# Shaping an antibody interface against YajC

The target was the preprotein translocase subunit YajC from Nitrosomonadales, of which the sequence shown may be a single domain. The binder was an antibody Fv made of a heavy (VH) and a light (VL) variable domain.

Target sequence: MVLAAWLIVAILKRYRAHTDGSPPVEKSGNMVRCAVCGVHTPESEAVISGGQHYCCEAHFLQRKKE

Starting binder: VH: QVQLQESGPGLVKPSETLSLTCTVSGGSVRSPLSDNGWIRQPPGKGLEWIGSIDSDGDTDYNPSLKSRVTISVDTSKNQFSLKMNSMTAADTAVYYCARTGPKRIETIGAIILDALAYWGQGTLVTVSS VL: QSALTQPPSVSGAPGQRVAISCTGSSANSGAGLLVHWYQQLPRTAPKLLIYGNSYRPSGVPDRFSGSQSGTSASLVITGLQPEDEADYFCQSLDSSSDLYVFGTGTKVTVL

The two are predicted to dock like this:
């Protein structure tokens, strides 16, 4: 029972290593603040317009609707 | 990919209205990540932003021109248009349509939205009697 | 009211370095100036040359580079070529008004 459980764990660990997406190797880890909601988001996910950062397309589109 | 083409008259009489159309091909005239706009350039001079229209139909005009400018979209023809009233000789210029496009920064992953990635070839509009 | 000021002209011999400044009249709070650059060859439409202060679109030679500090941005051309003779414009978006603003333009002359 112990060996079977350990083997299952080892198989799942190997499977996760193969199915993990390619991590962004050289992408920035910097955080930026959304101009609409104030939430900090990874720079790699940010949308930039007019020198402002937005965490998503929806907040970018909302920038004019105050 | 996306291409822009201006069309309209090259000659306009003083006090009359300029009407120009920009036909969009290779993409939709309405895109959430793009503004469409008009720029003009008098001969031998710099670029002047006229105005823009976003995917929701919201417009922003150059304050010096706003009283006589209208920008609109016709989605059925995949076009956006410029109407400028009360033309004078000072309005003689090459008129460009242009569009911002998403530009990814490959090294960091962020997307820039306010660079004018697409330009028409320009059309000369002369205001003369 | 935002304006982007450029020198009217710069010149250089082939192989030399030229720099074009683009200076804003007011700074964004905390963010700095975000500028794009366009090359306009004689009798042609402008073409995007540099975006996001310093990034080159595909097809733009690496002798073109851009940078930004404070309320000012710079376009540098190294190894100047005869085909680089053109007008150059910077551009930003004023986020408070959603107005696109062009620089005054710089004519580059190759001697």
């Amino acid at each position: 029972m112990v060996l079977a459980a350990w083997l299952i764990v080892a198989i799942l660990k190997r499977y996760r290593a193969h199915t993990d997406g390619s991590p962004p190797v050289e992408k920035s880890g910097n955080m930026v603040r959304c101009a609409v909601c104030g939430v900090h988001t990874p720079e790699s996910e940010a949308v930039i317009s007019g020198g402002q950062h937005y965490c998503c397309e929806a907040h970018f589109l909302q920038r004019k609707k105050e | 990919q996306v291409q822009l083409q201006e069309s309209g008259p090259g000659l306009v009489k003083p006090s009359e209205t300029l009407s120009l159309t920009c036909t969009v091909s290779g993409g939709s005239v309405r895109s959430p990540l793009s503004d469409n706009g008009w720029i003009r350039q008098p001969p031998g001079k710099g670029l002047e932003w006229i105005g823009s229209i976003d995917s929701d139909g919201d417009t922003d005009y150059n304050p010096s021109l706003k009283s006589r400018v209208t920008i609109s979209v016709d989605t059925s023809k995949n076009q956006f248009s410029l109407k400028m009233n009360s033309m004078t000789a000072a309005d003689t210029a090459v008129y460009y349509c242009a569009r911002t496009g998403p530009k990814r920064i490959e090294t960091i992953g962020a997307i820039i939205l306010d660079a004018l990635a697409y330009w028409g070839q320009g059309t000369l509009v002369t205001v003369s009697s | 009211q935002s304006a982007l000021t450029q020198p009217p002209s710069v010149s250089g011999a082939p192989g030399q370095r030229v720099a074009i400044s683009c200076t804003g009249s007011s700074a964004n709070s905390g963010a700095g100036l975000l500028v794009h650059w366009y090359q306009q060859l004689p009798r042609t439409a402008p073409k995007l040359l540099i975006y996001g202060n310093s990034y080159r679109p595909s097809g733009v030679p690496d002798r073109f580079s851009g940078s930004q500090s404070g309320t000012s941005a710079s376009l540098v051309i190294t190894g100047l070529q005869p085909e680089d003779e053109a007008d150059y414009f910077c551009q930003s978006l004023d986020s408070s008004s959603d107005l696109y603003v062009f620089g005054t333009g710089t004519k580059v002359t190759v001697l």

The site lay toward the target's C-terminus. E43 and S44 sat in a helix, followed by A46 in a loop and a strand running through V47, I48 and S49. The chain turned at G50 and G51 into a strand holding Q52. E57, F60, L61 and R63 were helical, with K64 just beyond.

All structures were predicted, and every effect came from comparing computed interfaces, with nothing measured. Numbering runs sequentially along each chain and follows no antibody convention. The starting binder, which the model could not place reliably on the target, served as the first reference.

## 1. VH L33M/A110P/I112T

The first mutant combined L33M in CDR-H1 with A110P and I112T in CDR-H3, and its predicted binding was diminished. Proline removes a backbone NH and threonine makes a greasy position more polar, but neither design had a dependable pose, so no contact explained the loss. The starting binder remained the best design so far.

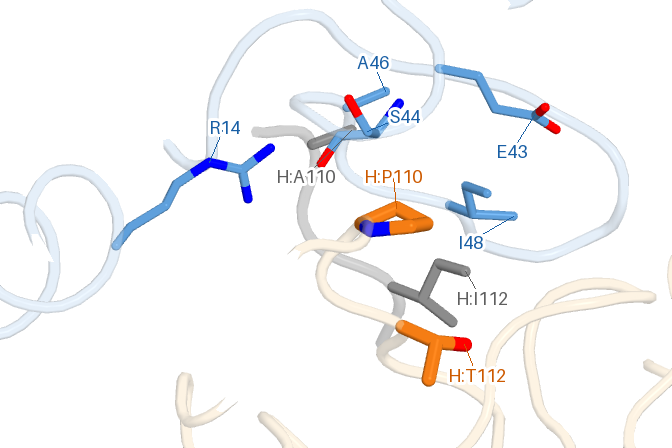
VH A110P/I112T near target R14, E43, S44, A46 and I48, with the old binder laid onto the new pose, old side chains gray, new ones orange and target residues blue. The close-ups each come from a single predicted structure, whose polar contacts are dashed; only those that persist from model to model count as bonds in the text.

## 2. VH I108T

The I108T mutant kept about the same predicted affinity. The replacement preserved a branched side chain in CDR-H3 while adding a hydroxyl. The binder's position stayed uncertain, and the change was not retained.

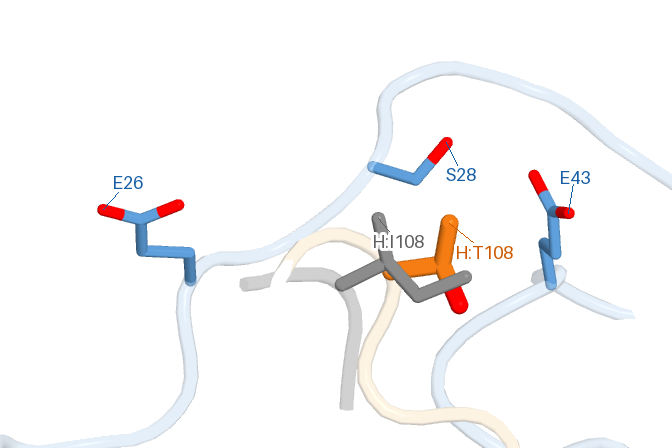
VH I108T near target E26, S28 and E43, with the old binder superposed on the new pose.

## 3. VL N28H

Set against the best design so far, N28H was computed to be equivalent. Exchanging an amide for an imidazole in CDR-L1 left the complex unresolved, with no contacts to interpret, and N28 stayed.

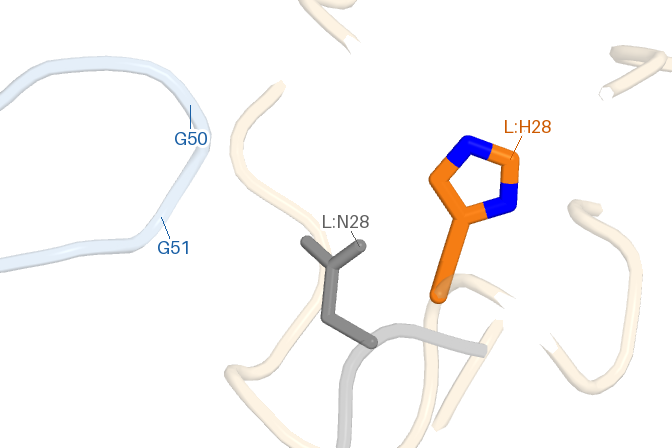
VL N28H with target G50 and G51.

## 4. VH A110H

Modelled with the target, the A110H mutant appeared to be a weaker binder. This CDR-H3 position may have had little room for a ring in place of a methyl group, although no trustworthy pose was available to check that inference. Alanine was kept.

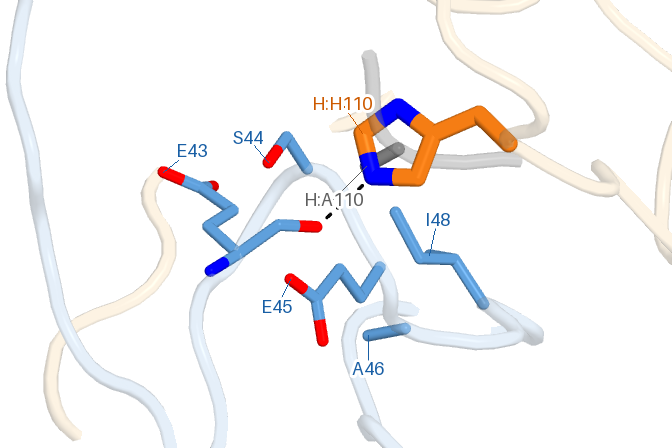
VH A110H with target E43, S44, E45, A46 and I48.

## 5. VL A31I/L93F

The expected affinity of the A31I/L93F mutant was maintained. Extra hydrophobic bulk in CDR-L1 and CDR-L3 did not settle the binder onto the target, and neither replacement was carried forward.

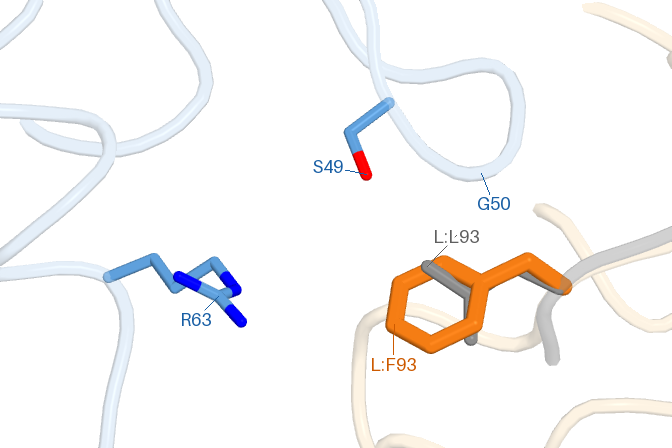
VL L93F near target S49, G50 and R63, with the old binder overlaid on the new pose.

## 6. VH D60E/G109D

Next came D60E in CDR-H2 with G109D in CDR-H3, which left predicted binding essentially unaffected. One replacement lengthened an acid, and the other put a charge at a flexible glycine. The docking remained ambiguous, and both were set aside.

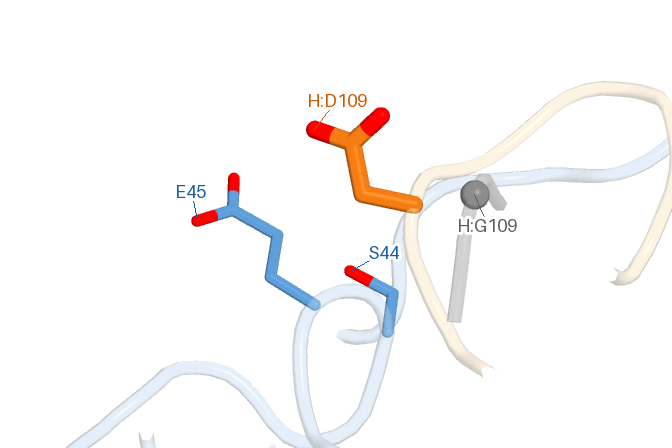
VH G109D near target S44 and E45, with the old binder fitted onto the new pose.

## 7. VL L93M

The L93M mutant roughly held its computed affinity. Methionine offered CDR-L3 a more flexible side chain of similar size, but still no defined complex emerged. Leucine stayed.

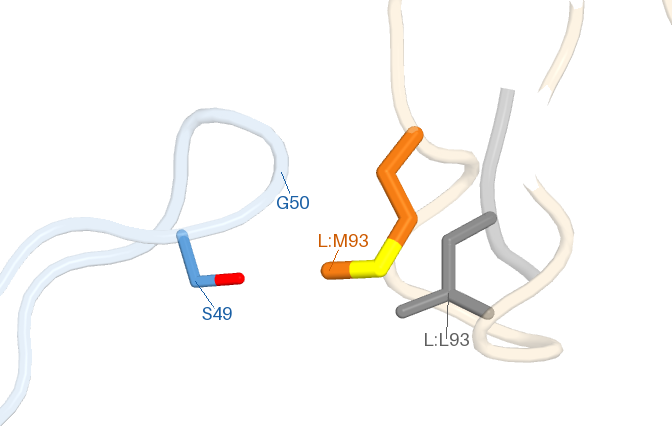
VL L93M with target S49 and G50.

## 8. VH D114N and VL D98I

Compared with the best design so far, VH D114N with VL D98I was predicted to bind worse. Each replacement removed a negative charge, from CDR-H3 and CDR-L3 respectively. Without a credible pose or separate mutants, the loss could not be assigned to either, and both were dropped.

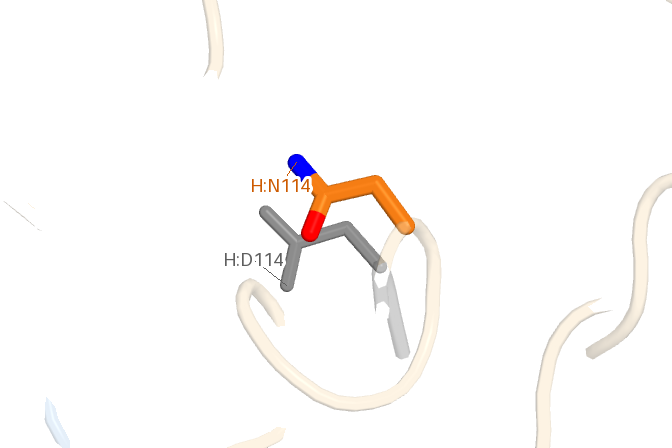
VH D114N with the old binder laid onto the new pose, where no target residue is close enough to be drawn.

## 9. VL S95P

In the modelled complex, the S95P mutant looked like a stronger binder. With serine at this CDR-L3 position the binder had lacked a reliable placement. It now had one, with the proline packed against target G50 and Q52.

Proline restricts the backbone and presents a small nonpolar ring, while a glycine in the target lets a partner approach the main chain closely. A stiffer loop resting against that turn plausibly explained the gain. This mutant became the best design so far.

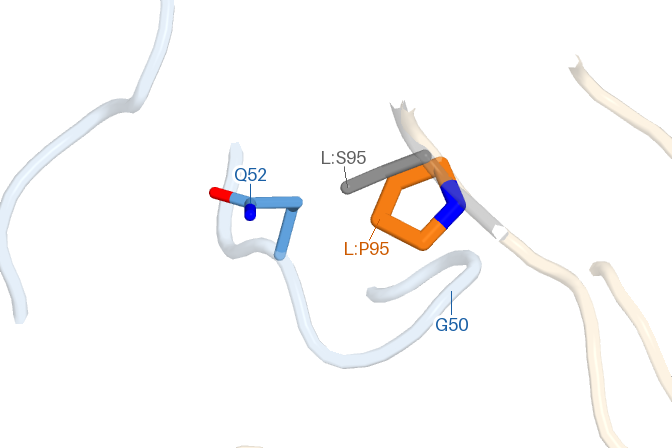
VL S95P with target G50 and Q52.

## 10. VH D35E

Predicted affinity was largely maintained in the D35E mutant. In CDR-H1, D35 had made no consistent contact, whereas the longer glutamate formed salt bridges with target R63 and K64. VH D58 also paired with target K65.

However, VH L33 stopped packing on target F60, and VL D98 lost its salt bridge to K64. The gains and losses seem to have cancelled, which shows why a new ion pair must be judged along with the rest of the interface. D35 was kept.

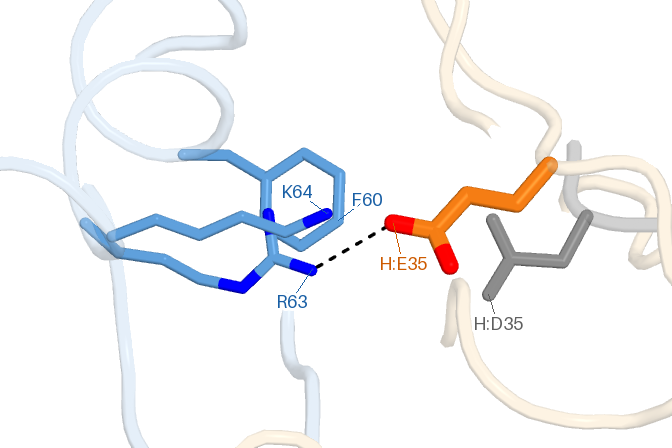
VH D35E with target F60, R63 and K64.

## 11. VH L113V

Here L113V was examined, and it enhanced predicted binding. In CDR-H3, leucine had packed against target V47 and F60 while its backbone hydrogen-bonded to that of I48. Valine preserved all of this and also packed against S49. In CDR-H1, VH P32 came to rest on target E57, and VH L33 on V47.

Valine is shorter than leucine and favors an extended backbone, so it may have let the loop lie closer along the target strand. L113V joined VL S95P in the best design so far.

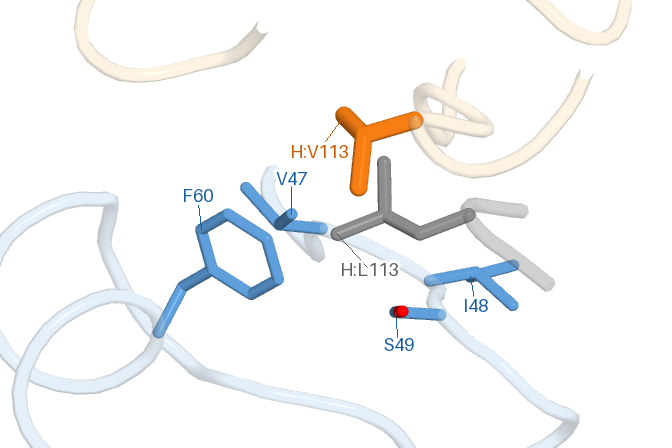
VH L113V with target V47, I48, S49 and F60.

## 12. VH D56S/I108T and VL D98N

The mutant carrying VH D56S/I108T and VL D98N gained predicted affinity. In CDR-H2, D56 had formed a salt bridge with target K65, while serine only grazed L61. T108 packed against target E43, as isoleucine had. VL D98 had paired with R63 and packed against K64, whereas asparagine made a hydrogen bond to R63.

Elsewhere, VH L33 gained a backbone hydrogen bond to target E57, VH D54 packed on L61 and VH A110 on E43, while VH P32 loosened from E57. Giving up ion pairs, which are often worth little on a solvent-exposed surface, may have allowed a better overall fit. No replacement could be credited individually, since I108T had been neutral alone in an earlier background and the others were not isolated. All three were carried forward.

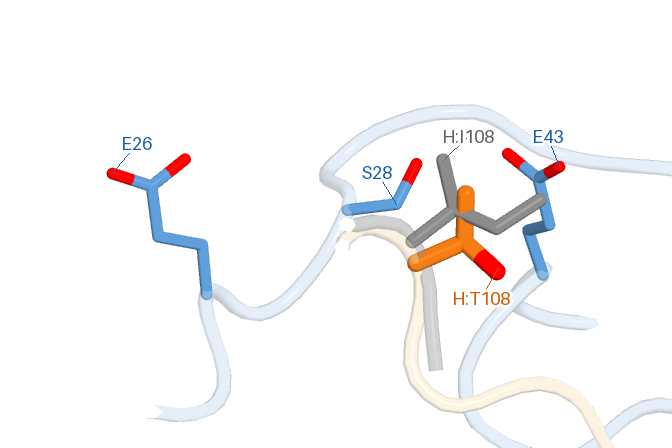
VH I108T with target E26, S28 and E43.

## 13. VH P32V/V113I

Relative to the best design so far, P32V/V113I was computed to be far worse. P32 had only brushed target E57, while V113 had packed on V47 and F60 and shared a backbone hydrogen bond with I48. After the replacements, the binder could no longer be placed with confidence.

Isoleucine's extra carbon may have crowded a spot where valine had also outperformed leucine, but valine at position 32 could equally have disturbed CDR-H1. Neither was kept.

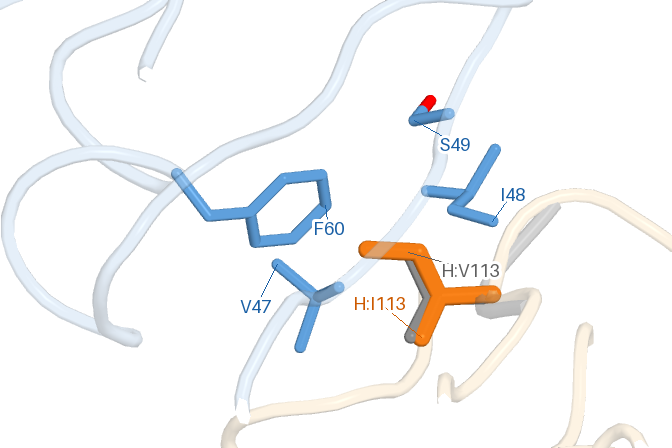
VH V113I with target V47, I48, S49 and F60.

## 14. VH P32G and VL L34S

Modelled on the target, the mutant with VH P32G and VL L34S was seemingly a stronger binder. Proline had lightly touched target E57, and glycine lay just within reach of E57, F60 and L61. In CDR-L1, leucine had skimmed I48, G50 and G51, while serine skimmed only G51. VL N98 gained packing on K64, and VH L33 lost its backbone hydrogen bond to E57.

These modest shifts did not clearly explain the gain. Both replacements removed bulk at the rim, which perhaps eased the approach of neighboring residues. The pair entered the best design so far together.

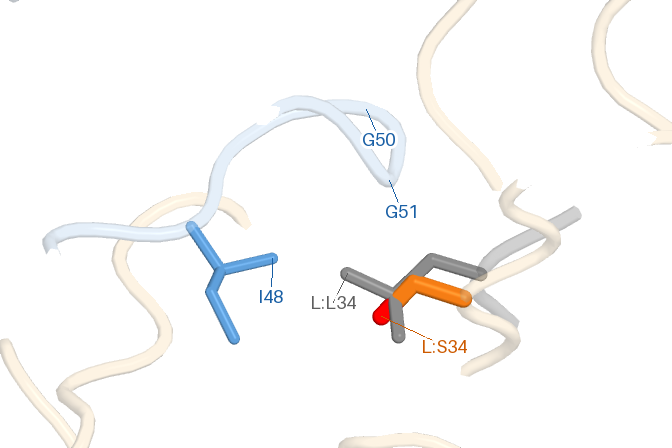
VL L34S with target I48, G50 and G51.

## 15. VH G32Y/A110N/I111Y

The predicted affinity of the G32Y/A110N/I111Y mutant decreased sharply. Y32 packed on target E57, in place of glycine's light touches along that helix. A110 had packed against E43, A46 and I48, whereas asparagine hydrogen-bonded to the E43 backbone and packed on E43 and S44. I111 had made main-chain hydrogen bonds with A46 and I48, and tyrosine kept only the link to I48.

The larger residues appeared to peel CDR-H3 partly off the target strand. That reading agreed with the earlier loss from A110H, though the blame here could not be divided. All three were discarded.

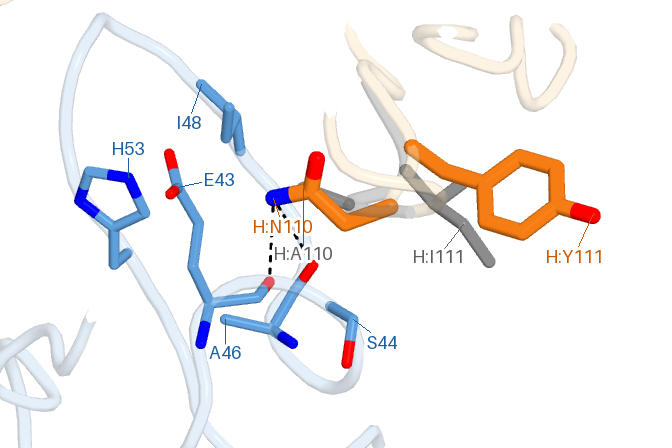
VH A110N/I111Y with target E43, S44, A46, I48 and H53.

## 16. VH T108Y and VL G32T

Combining VH T108Y with VL G32T diminished predicted binding. Threonine at VH 108 had packed against target E43, but tyrosine made only glancing contact with S44. In CDR-L1, threonine brushed G50 and G51 just as glycine had.

The visible loss was at VH 108, where a ring may have fitted less well than compact threonine or isoleucine. A backbone cost from replacing the VL glycine was also possible. Neither replacement was retained.

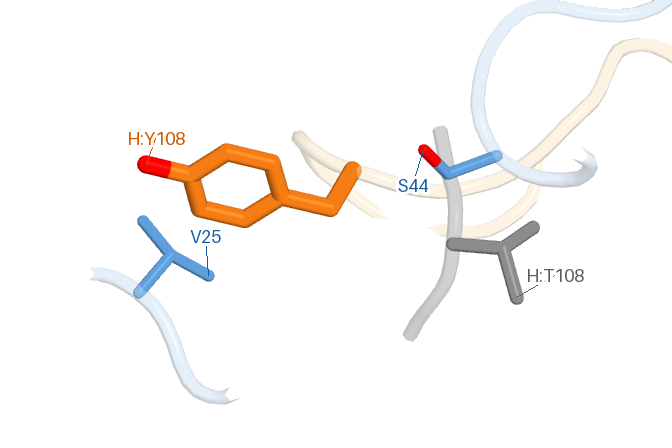
VH T108Y near target V25 and S44, with the old binder superposed on the new pose.

## 17. VH D114R

The D114R mutant lost much of its predicted affinity. In CDR-H3, aspartate had packed against target S49 and hydrogen-bonded to the backbone of G50. With arginine, the model no longer found a dependable pose.

A short carboxylate is well suited to accepting a hydrogen bond from a backbone NH in a turn. Arginine cannot do that, needs more room and may have been repelled by target R63. As the only replacement in this mutant, it accounted for the loss, and D114 stayed.

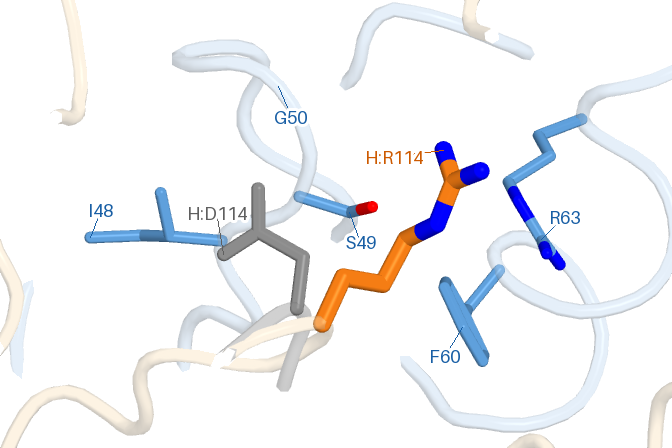
VH D114R laid onto the earlier design's pose, with target I48, S49, G50, F60 and R63.

## The resulting design

The best design overall was mutant 14, carrying VH P32G/D56S/I108T/L113V and VL L34S/S95P/D98N. It was predicted to bind far better than the starting binder, with moderate confidence in the modelled interface.

Final binder: VH: QVQLQESGPGLVKPSETLSLTCTVSGGSVRSGLSDNGWIRQPPGKGLEWIGSIDSSGDTDYNPSLKSRVTISVDTSKNQFSLKMNSMTAADTAVYYCARTGPKRIETTGAIIVDALAYWGQGTLVTVSS VL: QSALTQPPSVSGAPGQRVAISCTGSSANSGAGLSVHWYQQLPRTAPKLLIYGNSYRPSGVPDRFSGSQSGTSASLVITGLQPEDEADYFCQSLDPSSNLYVFGTGTKVTVL

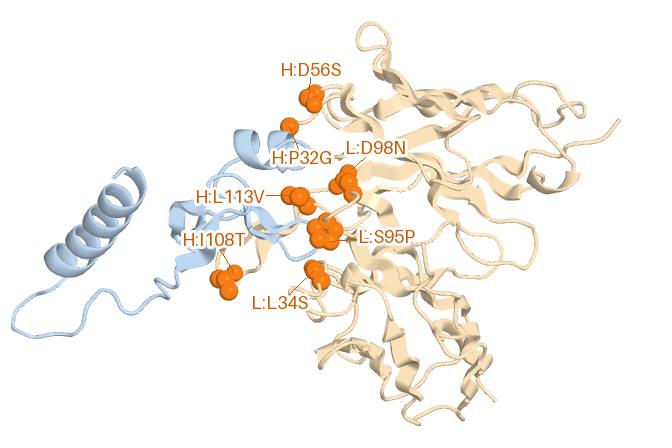
The whole final complex, with the target pale blue, the binder pale orange and side chains that differ from the start as orange spheres.

## What this target wants from a binder

The predictions favored a CDR-H3 lying along the target strand, with VH I111 hydrogen-bonded backbone to backbone with A46 and I48, and VH V113 likewise with I48. Compact side chains suited this stretch: threonine at VH 108 against E43, alanine at 110 against E43, A46 and I48, and valine at 113 against V47, S49 and F60. VH I112 covered I48, while VH L33 added nonpolar packing on V47, E57 and F60.

At the target's turn, the models preferred a short acid at VH 114 for the G50 backbone and proline at VL 95 against G50 and Q52, with VL L93 also resting on G50. Acidic and polar residues met the basic end of the site. VH D35 and VL N98 engaged R63, VH D54 and D60 paired with K64, and VH D58 and VL N98 packed against it. Adding salt bridges did not in itself improve predicted binding.

The predictions argued most directly against arginine at VH 114 and histidine at VH 110, and preferred valine to leucine at VH 113. More tentatively, because the evidence came from combined replacements, they disfavored aromatic rings at VH 32, 108 and 111 and isoleucine at VH 113, and favored small residues at the rim positions VH 32 and VL 34.